The target was a DUF177 domain-containing protein from Campylobacterales, possibly a single domain of it: MKIEFRKLPTVKKDFSTSLLSVKFEGTFCKISSTLAKFETTLRGTIECACCRCSETDTLDLDETFDFLVSDRVHKNEESEDLIIELNNDIIDFDEIIQSEVASFQSEYYLCDTCKENNEDFEKEF

The starting design was a 74-residue minibinder: GIRQQIREVRKSIREVKDIKVGIQRDFRFVYQNFPPDDARANAVLATLKLRLAILLRYNRRLKKELKALKEALN

Co-folded model of the target and the binder:
Amino acid sequence: MKIEFRKLPTVKKDFSTSLLSVKFEGTFCKISSTLAKFETTLRGTIECACCRCSETDTLDLDETFDFLVSDRVHKNEESEDLIIELNNDIIDFDEIIQSEVASFQSEYYLCDTCKENNEDFEKEF
Amino acid sequence: GIRQQIREVRKSIREVKDIKVGIQRDFRFVYQNFPPDDARANAVLATLKLRLAILLRYNRRLKKELKALKEALN
Repeated sequence: MKIEFRKLPTVKKDFSTSLLSVKFEGTFCKISSTLAKFETTLRGTIECACCRCSETDTLDLDETFDFLVSDRVHKNEESEDLIIELNNDIIDFDEIIQSEVASFQSEYYLCDTCKENNEDFEKEF
Repeated sequence: GIRQQIREVRKSIREVKDIKVGIQRDFRFVYQNFPPDDARANAVLATLKLRLAILLRYNRRLKKELKALKEALN
């Protein structure tokens, strides 16, 4: 699903989309001529590889994901929220899902077996 | 104490904003200087997208930590 920034509504609009086993849903709206606010959740399952044994496992996602989007450079940000600049004035929801999933997959992860082995090893010392 | 931890978290949030500016500047540079089907440019864009997603998640953790510290202060 893709939306042009200029077509975003000023009244909150619900959205729901999915990619693979992940559902991305929430609301969006313009809050000014140059800013839009997304209030979203990311829920589902993803595949992760254990950092020790490389075995594939699954991880449940349940994340609140709020952010601001702009069609231009904001040089002086006063808000604690990050403003994401659009490069082609298009919001690509599938790309957002893919990037967020990849960010979770980049974290250090140990499967249950490797966690148990690590605990047993510590006890021997 | 708590007040010093709040200052440190706020400093980290400012650093996140500076890093985001750099990532997005690199996005603009690639979009402006390479055709959309350039394989090396697309690999760089994929890396920048991942870095931005990691940074956004870190910022969410910092904001949650800041909220918890402010509540503990009262």

The binder's first helix lay along an acidic target loop that included Glu77, Asp81 and Glu85, with hydrophobic Leu82 and Ile84 among them. Its second helix reached the same loop, target Phe65 on a strand, and a target helix bearing Glu95, Glu100 and Ser103. All structures and binding outcomes here were computed, and none came from experiment. Each mutant was compared with the parent sequence, the best design up to that point.

L52F left predicted affinity about level and was not kept. In the second helix, Phe52 rested against target Ile84, which leucine had only grazed, but the fuller contact brought no evident benefit.

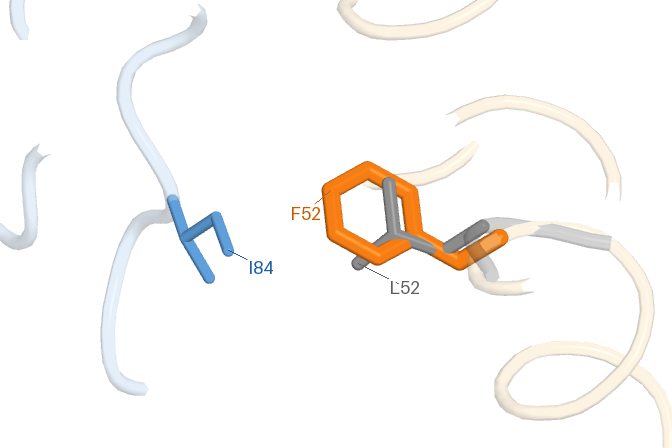
L52F beside target Ile84, with the old side chain gray, the new one orange and target residues blue. Only one of the repeated predictions is pictured each time, with dashes for its possible hydrogen bonds; the text goes by what most predictions agree on, which may be fewer bonds.

D18S+Y31R+L52F gave a predicted loss. Position 18 had no steady target contact as either residue, Phe52 again met target Ile84, and Arg31 only brushed target Leu86 and Asn87, where tyrosine had leaned on Asn87. Binder Lys20 and Gln24 also lost hydrogen bonds to the loop's backbone, a possible cause that could not be assigned to one edit.

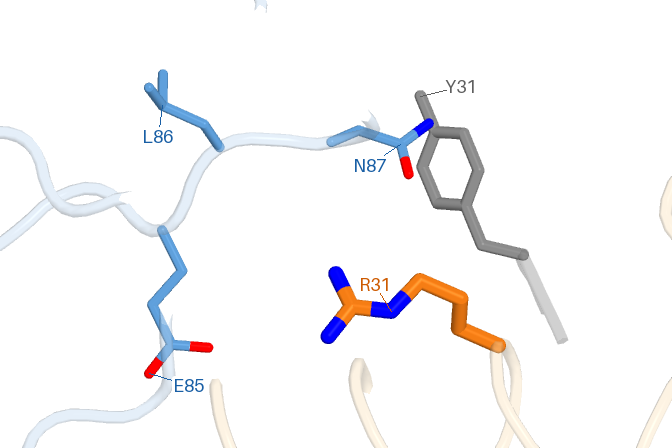
Y31R with target Glu85, Leu86 and Asn87.

With K17H+F27W+Y31S, all in the first helix, computed binding went down. His17 lay against target Asn76 but lacked lysine's hydrogen bond to the backbone of target Ser79. Trp27 made fuller contact with target Asn87, and Ser31 hydrogen-bonded to it. These additions may not have offset the shorter, largely neutral residue at 17, though the edits were not separated.

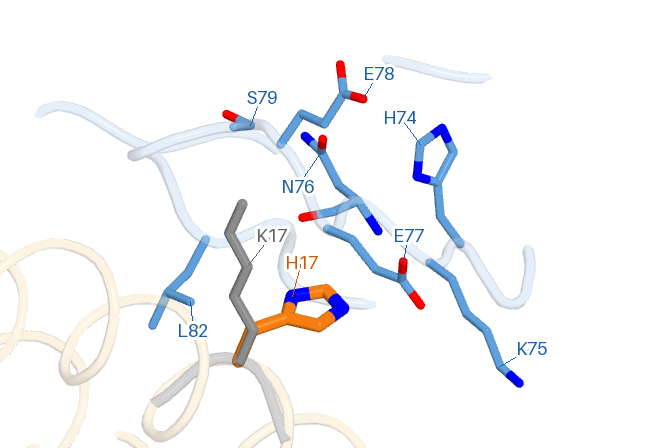
K17H with target residues His74 to Ser79 and Leu82.

K20L+Y31R+N59F produced a predicted gain and became the parent sequence. Leu20 kept contact with target Leu82 while giving up lysine's salt bridge to Glu77 and hydrogen bond to the Ile83 backbone. Phe59, on the second helix, covered target Asp81 as well as Leu82, and Arg31 hydrogen-bonded to target Asn87. Greasier surroundings for Leu82 may have helped, but the credit belonged to the set.

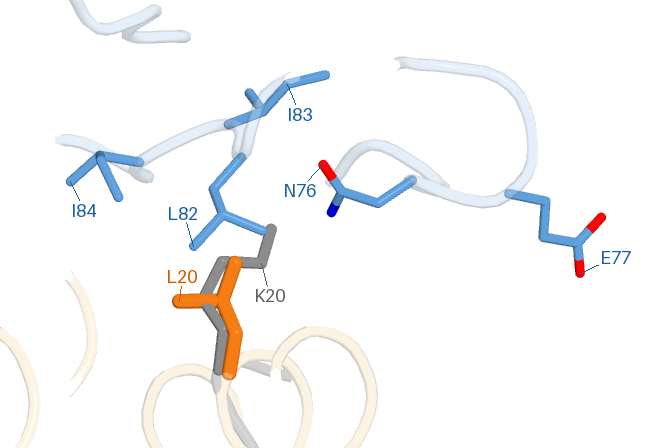
K20L with target Asn76, Glu77, Leu82, Ile83 and Ile84.

Predicted affinity fell with Q24T. Binder Gln24 had hydrogen-bonded to the backbone of target Ile83 and Glu85, whereas threonine made no steady contact. It was probably too short to reach, and new contacts from binder Ile13 and Arg25 did not compensate.

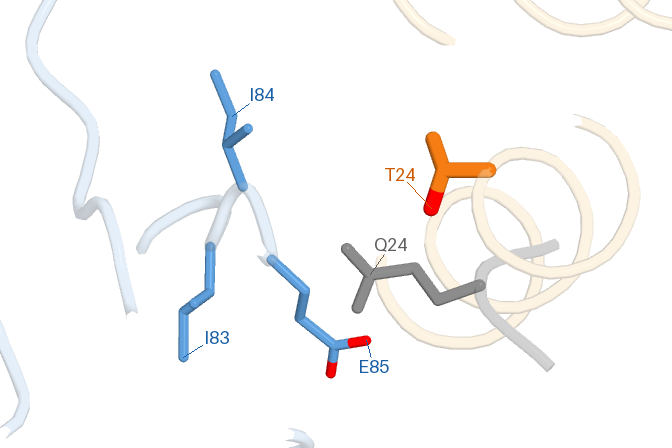
Q24T with target Ile83, Ile84 and Glu85.

R10S increased predicted affinity and was carried forward. Arg10, early in the first helix, had no lasting target contact, and serine merely skimmed target Glu80. The benefit may have been indirect, since binder Ile13 settled against Glu80, and binder Arg31 and Lys64 gained hydrogen bonds to target Asn88 and the Thr64 backbone, respectively.

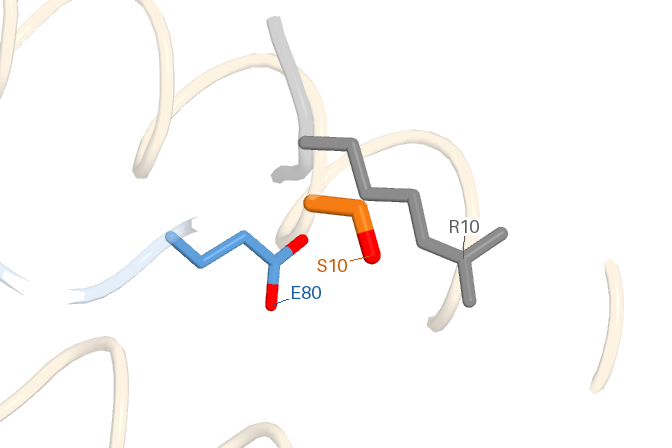
R10S near target Glu80.

Computed binding went up with F27M, which joined the parent sequence. Phe27 had rested on target Asn87, but methionine had no steady partner, and binder Arg31 lost its hydrogen bonds to target Asn87 and Asn88. The contacts did not explain this gain.

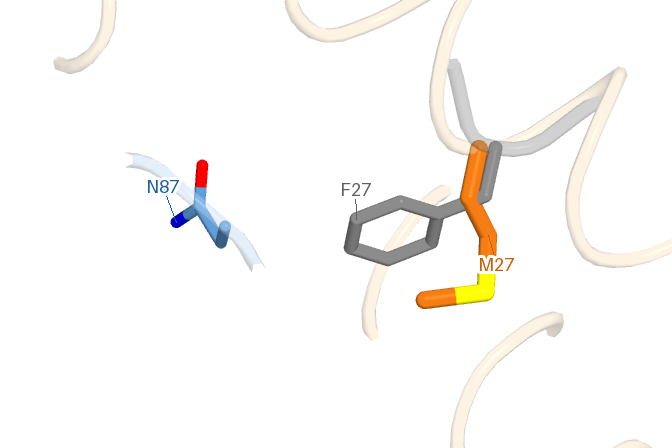
F27M near target Asn87.

L56E decreased predicted affinity. In the second helix, Leu56 had lightly touched target Leu82 and Ile84. Glutamate made more contact with Leu82, but put a negative charge beside that hydrophobic residue and close to target Glu100, where repulsion was a likely cost.

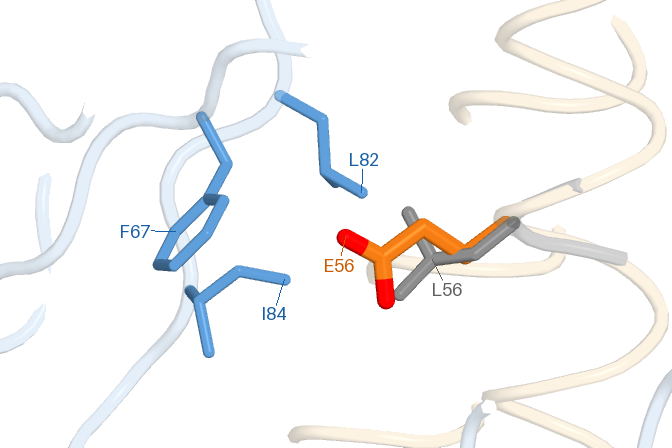
L56E with target Phe67, Leu82 and Ile84.

V21F brought a large predicted loss. Binder Val21 had just reached target Leu82, while the ring pressed against target Val73 and Lys75. Binder Lys17 lost its hydrogen bond to target Asn76 and its contact with Asp81, suggesting that the added bulk disturbed the fit of the loop.

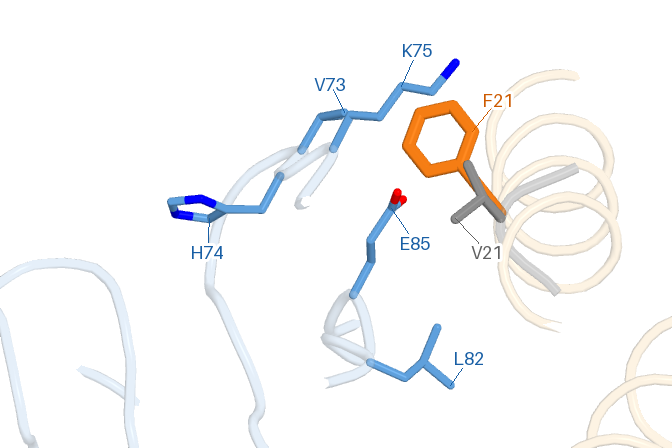
V21F with target Val73, His74, Lys75, Leu82 and Glu85.

With L20F, predicted affinity fell. Both side chains met target Leu82, but binder Ile13 left target Glu80, and binder Lys17 traded hydrogen bonds to target Asn76 and the Asp81 backbone for simple packing. Binder Asp18 picked up a bond to Asn76, yet the ring apparently fitted less well than leucine.

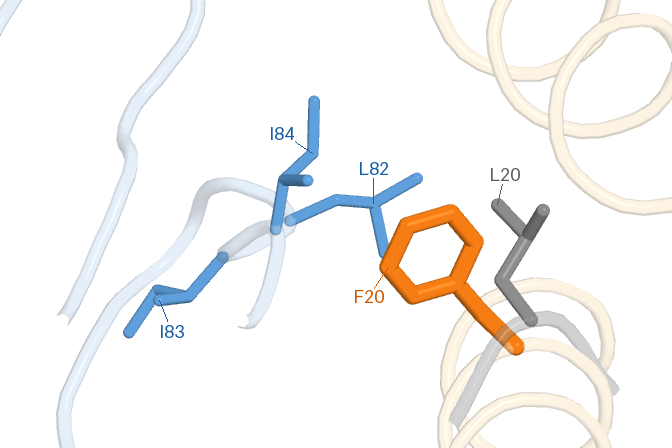
L20F with target Leu82, Ile83 and Ile84.

R28H sent computed binding sharply down. Binder Arg28 had lain against target Val73 and formed a salt bridge with Glu85. Histidine instead bonded to the Glu85 backbone and touched target Asn87. The binder shifted, and its Lys17 lost hydrogen bonds to the loop. Arginine's reach and charge had probably held the first helix in place.

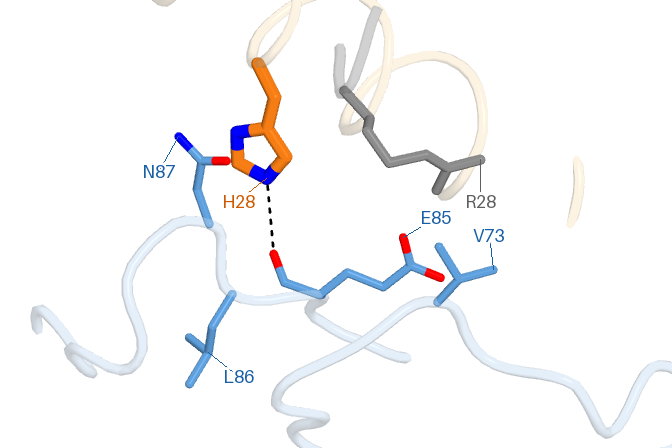
R28H with target Val73, Glu85, Leu86 and Asn87.

I13Q made little difference to predicted affinity and was not adopted. Glutamine lost isoleucine's contact with target Glu80, while other contacts along the loop were exchanged. That contact therefore seemed dispensable.

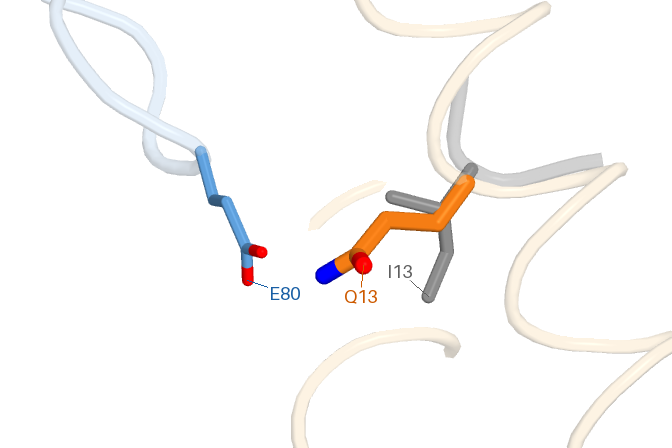
I13Q near target Glu80.

Predicted affinity dropped steeply with K17E. Binder Lys17 had hydrogen-bonded to the backbone of target Asn76, Ser79 and Asp81, and to the Asn76 side chain. Glutamate only skirted the loop. It could not donate hydrogen bonds to backbone carbonyls, and its charge was probably repelled by the acidic surroundings.

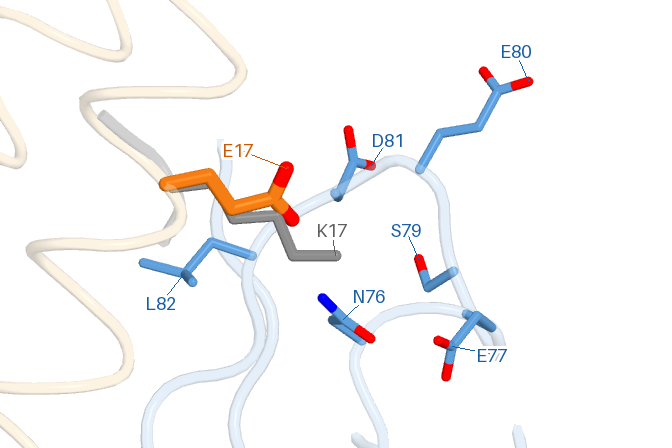
K17E with target Asn76, Glu77, Ser79, Glu80, Asp81 and Leu82.

K63R was neutral for computed binding, so lysine stayed. Either residue, late in the second helix, formed a salt bridge with target Asp81 and a hydrogen bond to the Glu80 backbone, as suited a long, positive side chain.

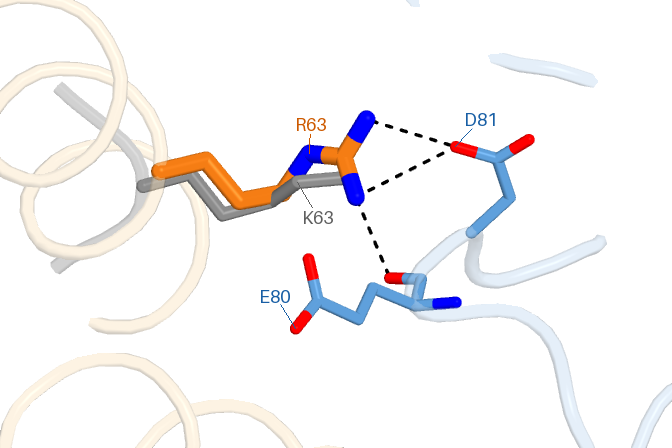
K63R with target Glu80 and Asp81.

I54K also left predicted affinity essentially unchanged and was set aside. Lysine lay against target Ser103 as isoleucine had, perhaps through its hydrocarbon stem, and binder Leu50 gained contact with target Ser106.

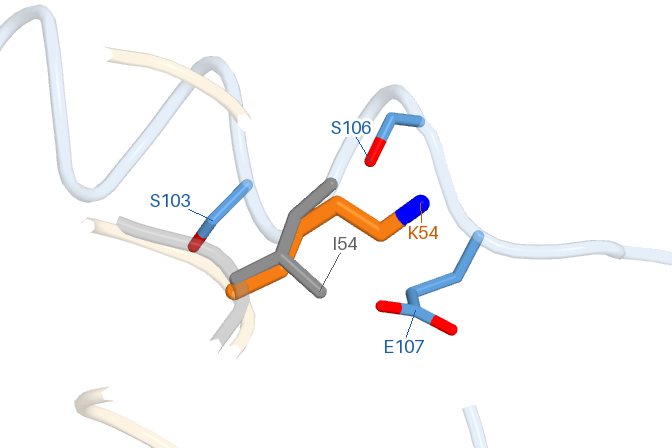
I54K with target Ser103, Ser106 and Glu107.

Q24W+R31M+R60Y caused a large predicted loss, and the binder could not be placed reliably. In the parent sequence, Gln24 had bonded to the target backbone, Arg31 had touched target Asn87, and Arg60 had met target Phe65 while pairing with Glu100. Losing these polar side chains together was a plausible cause, but their shares were unknown.

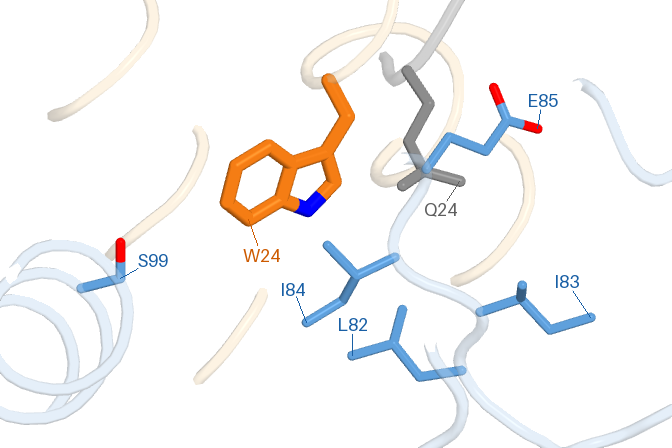
Q24W with target Leu82, Ile83, Ile84, Glu85 and Ser99.

S10K produced no clear change in computed binding, and serine was retained. Lysine, like serine, made only glancing contact with target Glu80. Its tolerance suggested that the earlier gain from replacing binder Arg10 had not come simply from removing a positive charge.

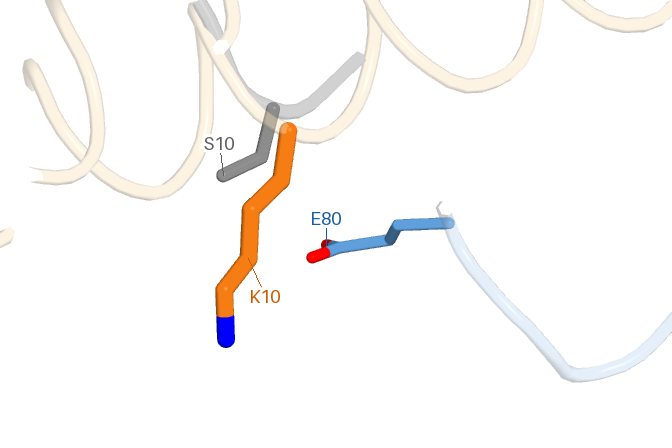
S10K near target Glu80.

The best design carried R10S+K20L+F27M+Y31R+N59F, with a confidently modelled interface and a large predicted gain over the start: GIRQQIREVSKSIREVKDILVGIQRDMRFVRQNFPPDDARANAVLATLKLRLAILLRYFRRLKKELKALKEALN

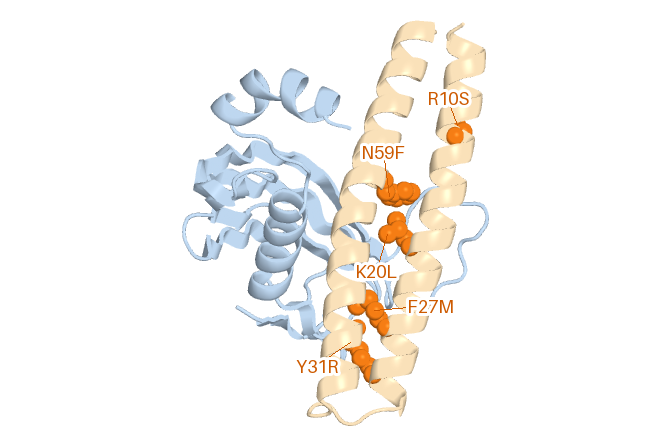
The final complex, with the target pale blue, the binder pale orange and side chains that differ from the start as orange spheres.

Against this target, the predictions favored long, polar side chains that gripped the acidic loop. The clearest were binder Lys17, bonding to the target backbone around Asn76 to Asp81, Gln24, reaching the backbone of target Ile83 and Glu85, and Arg28, pairing with target Glu85. Either lysine or arginine served at binder position 63, opposite target Asp81. Target Leu82 was flanked by hydrophobic binder Leu20 and Phe59, although these were introduced only together with Y31R.

Along the second helix, binder Lys49, Arg57, Arg60 and Arg61 formed modelled salt bridges with target Glu95, Glu100 and Glu107, but none was tested alone. Binder positions 10, 13, 52 and 54 tolerated some change, and methionine was preferred to phenylalanine at 27. The predictions disfavored negative charge at binder positions 17 and 56, phenylalanine at 20 and 21, and shorter replacements at 24 and 28. Preserving the hydrogen bonds and charge pairing along the loop generally appeared to matter more than adding bulk against it.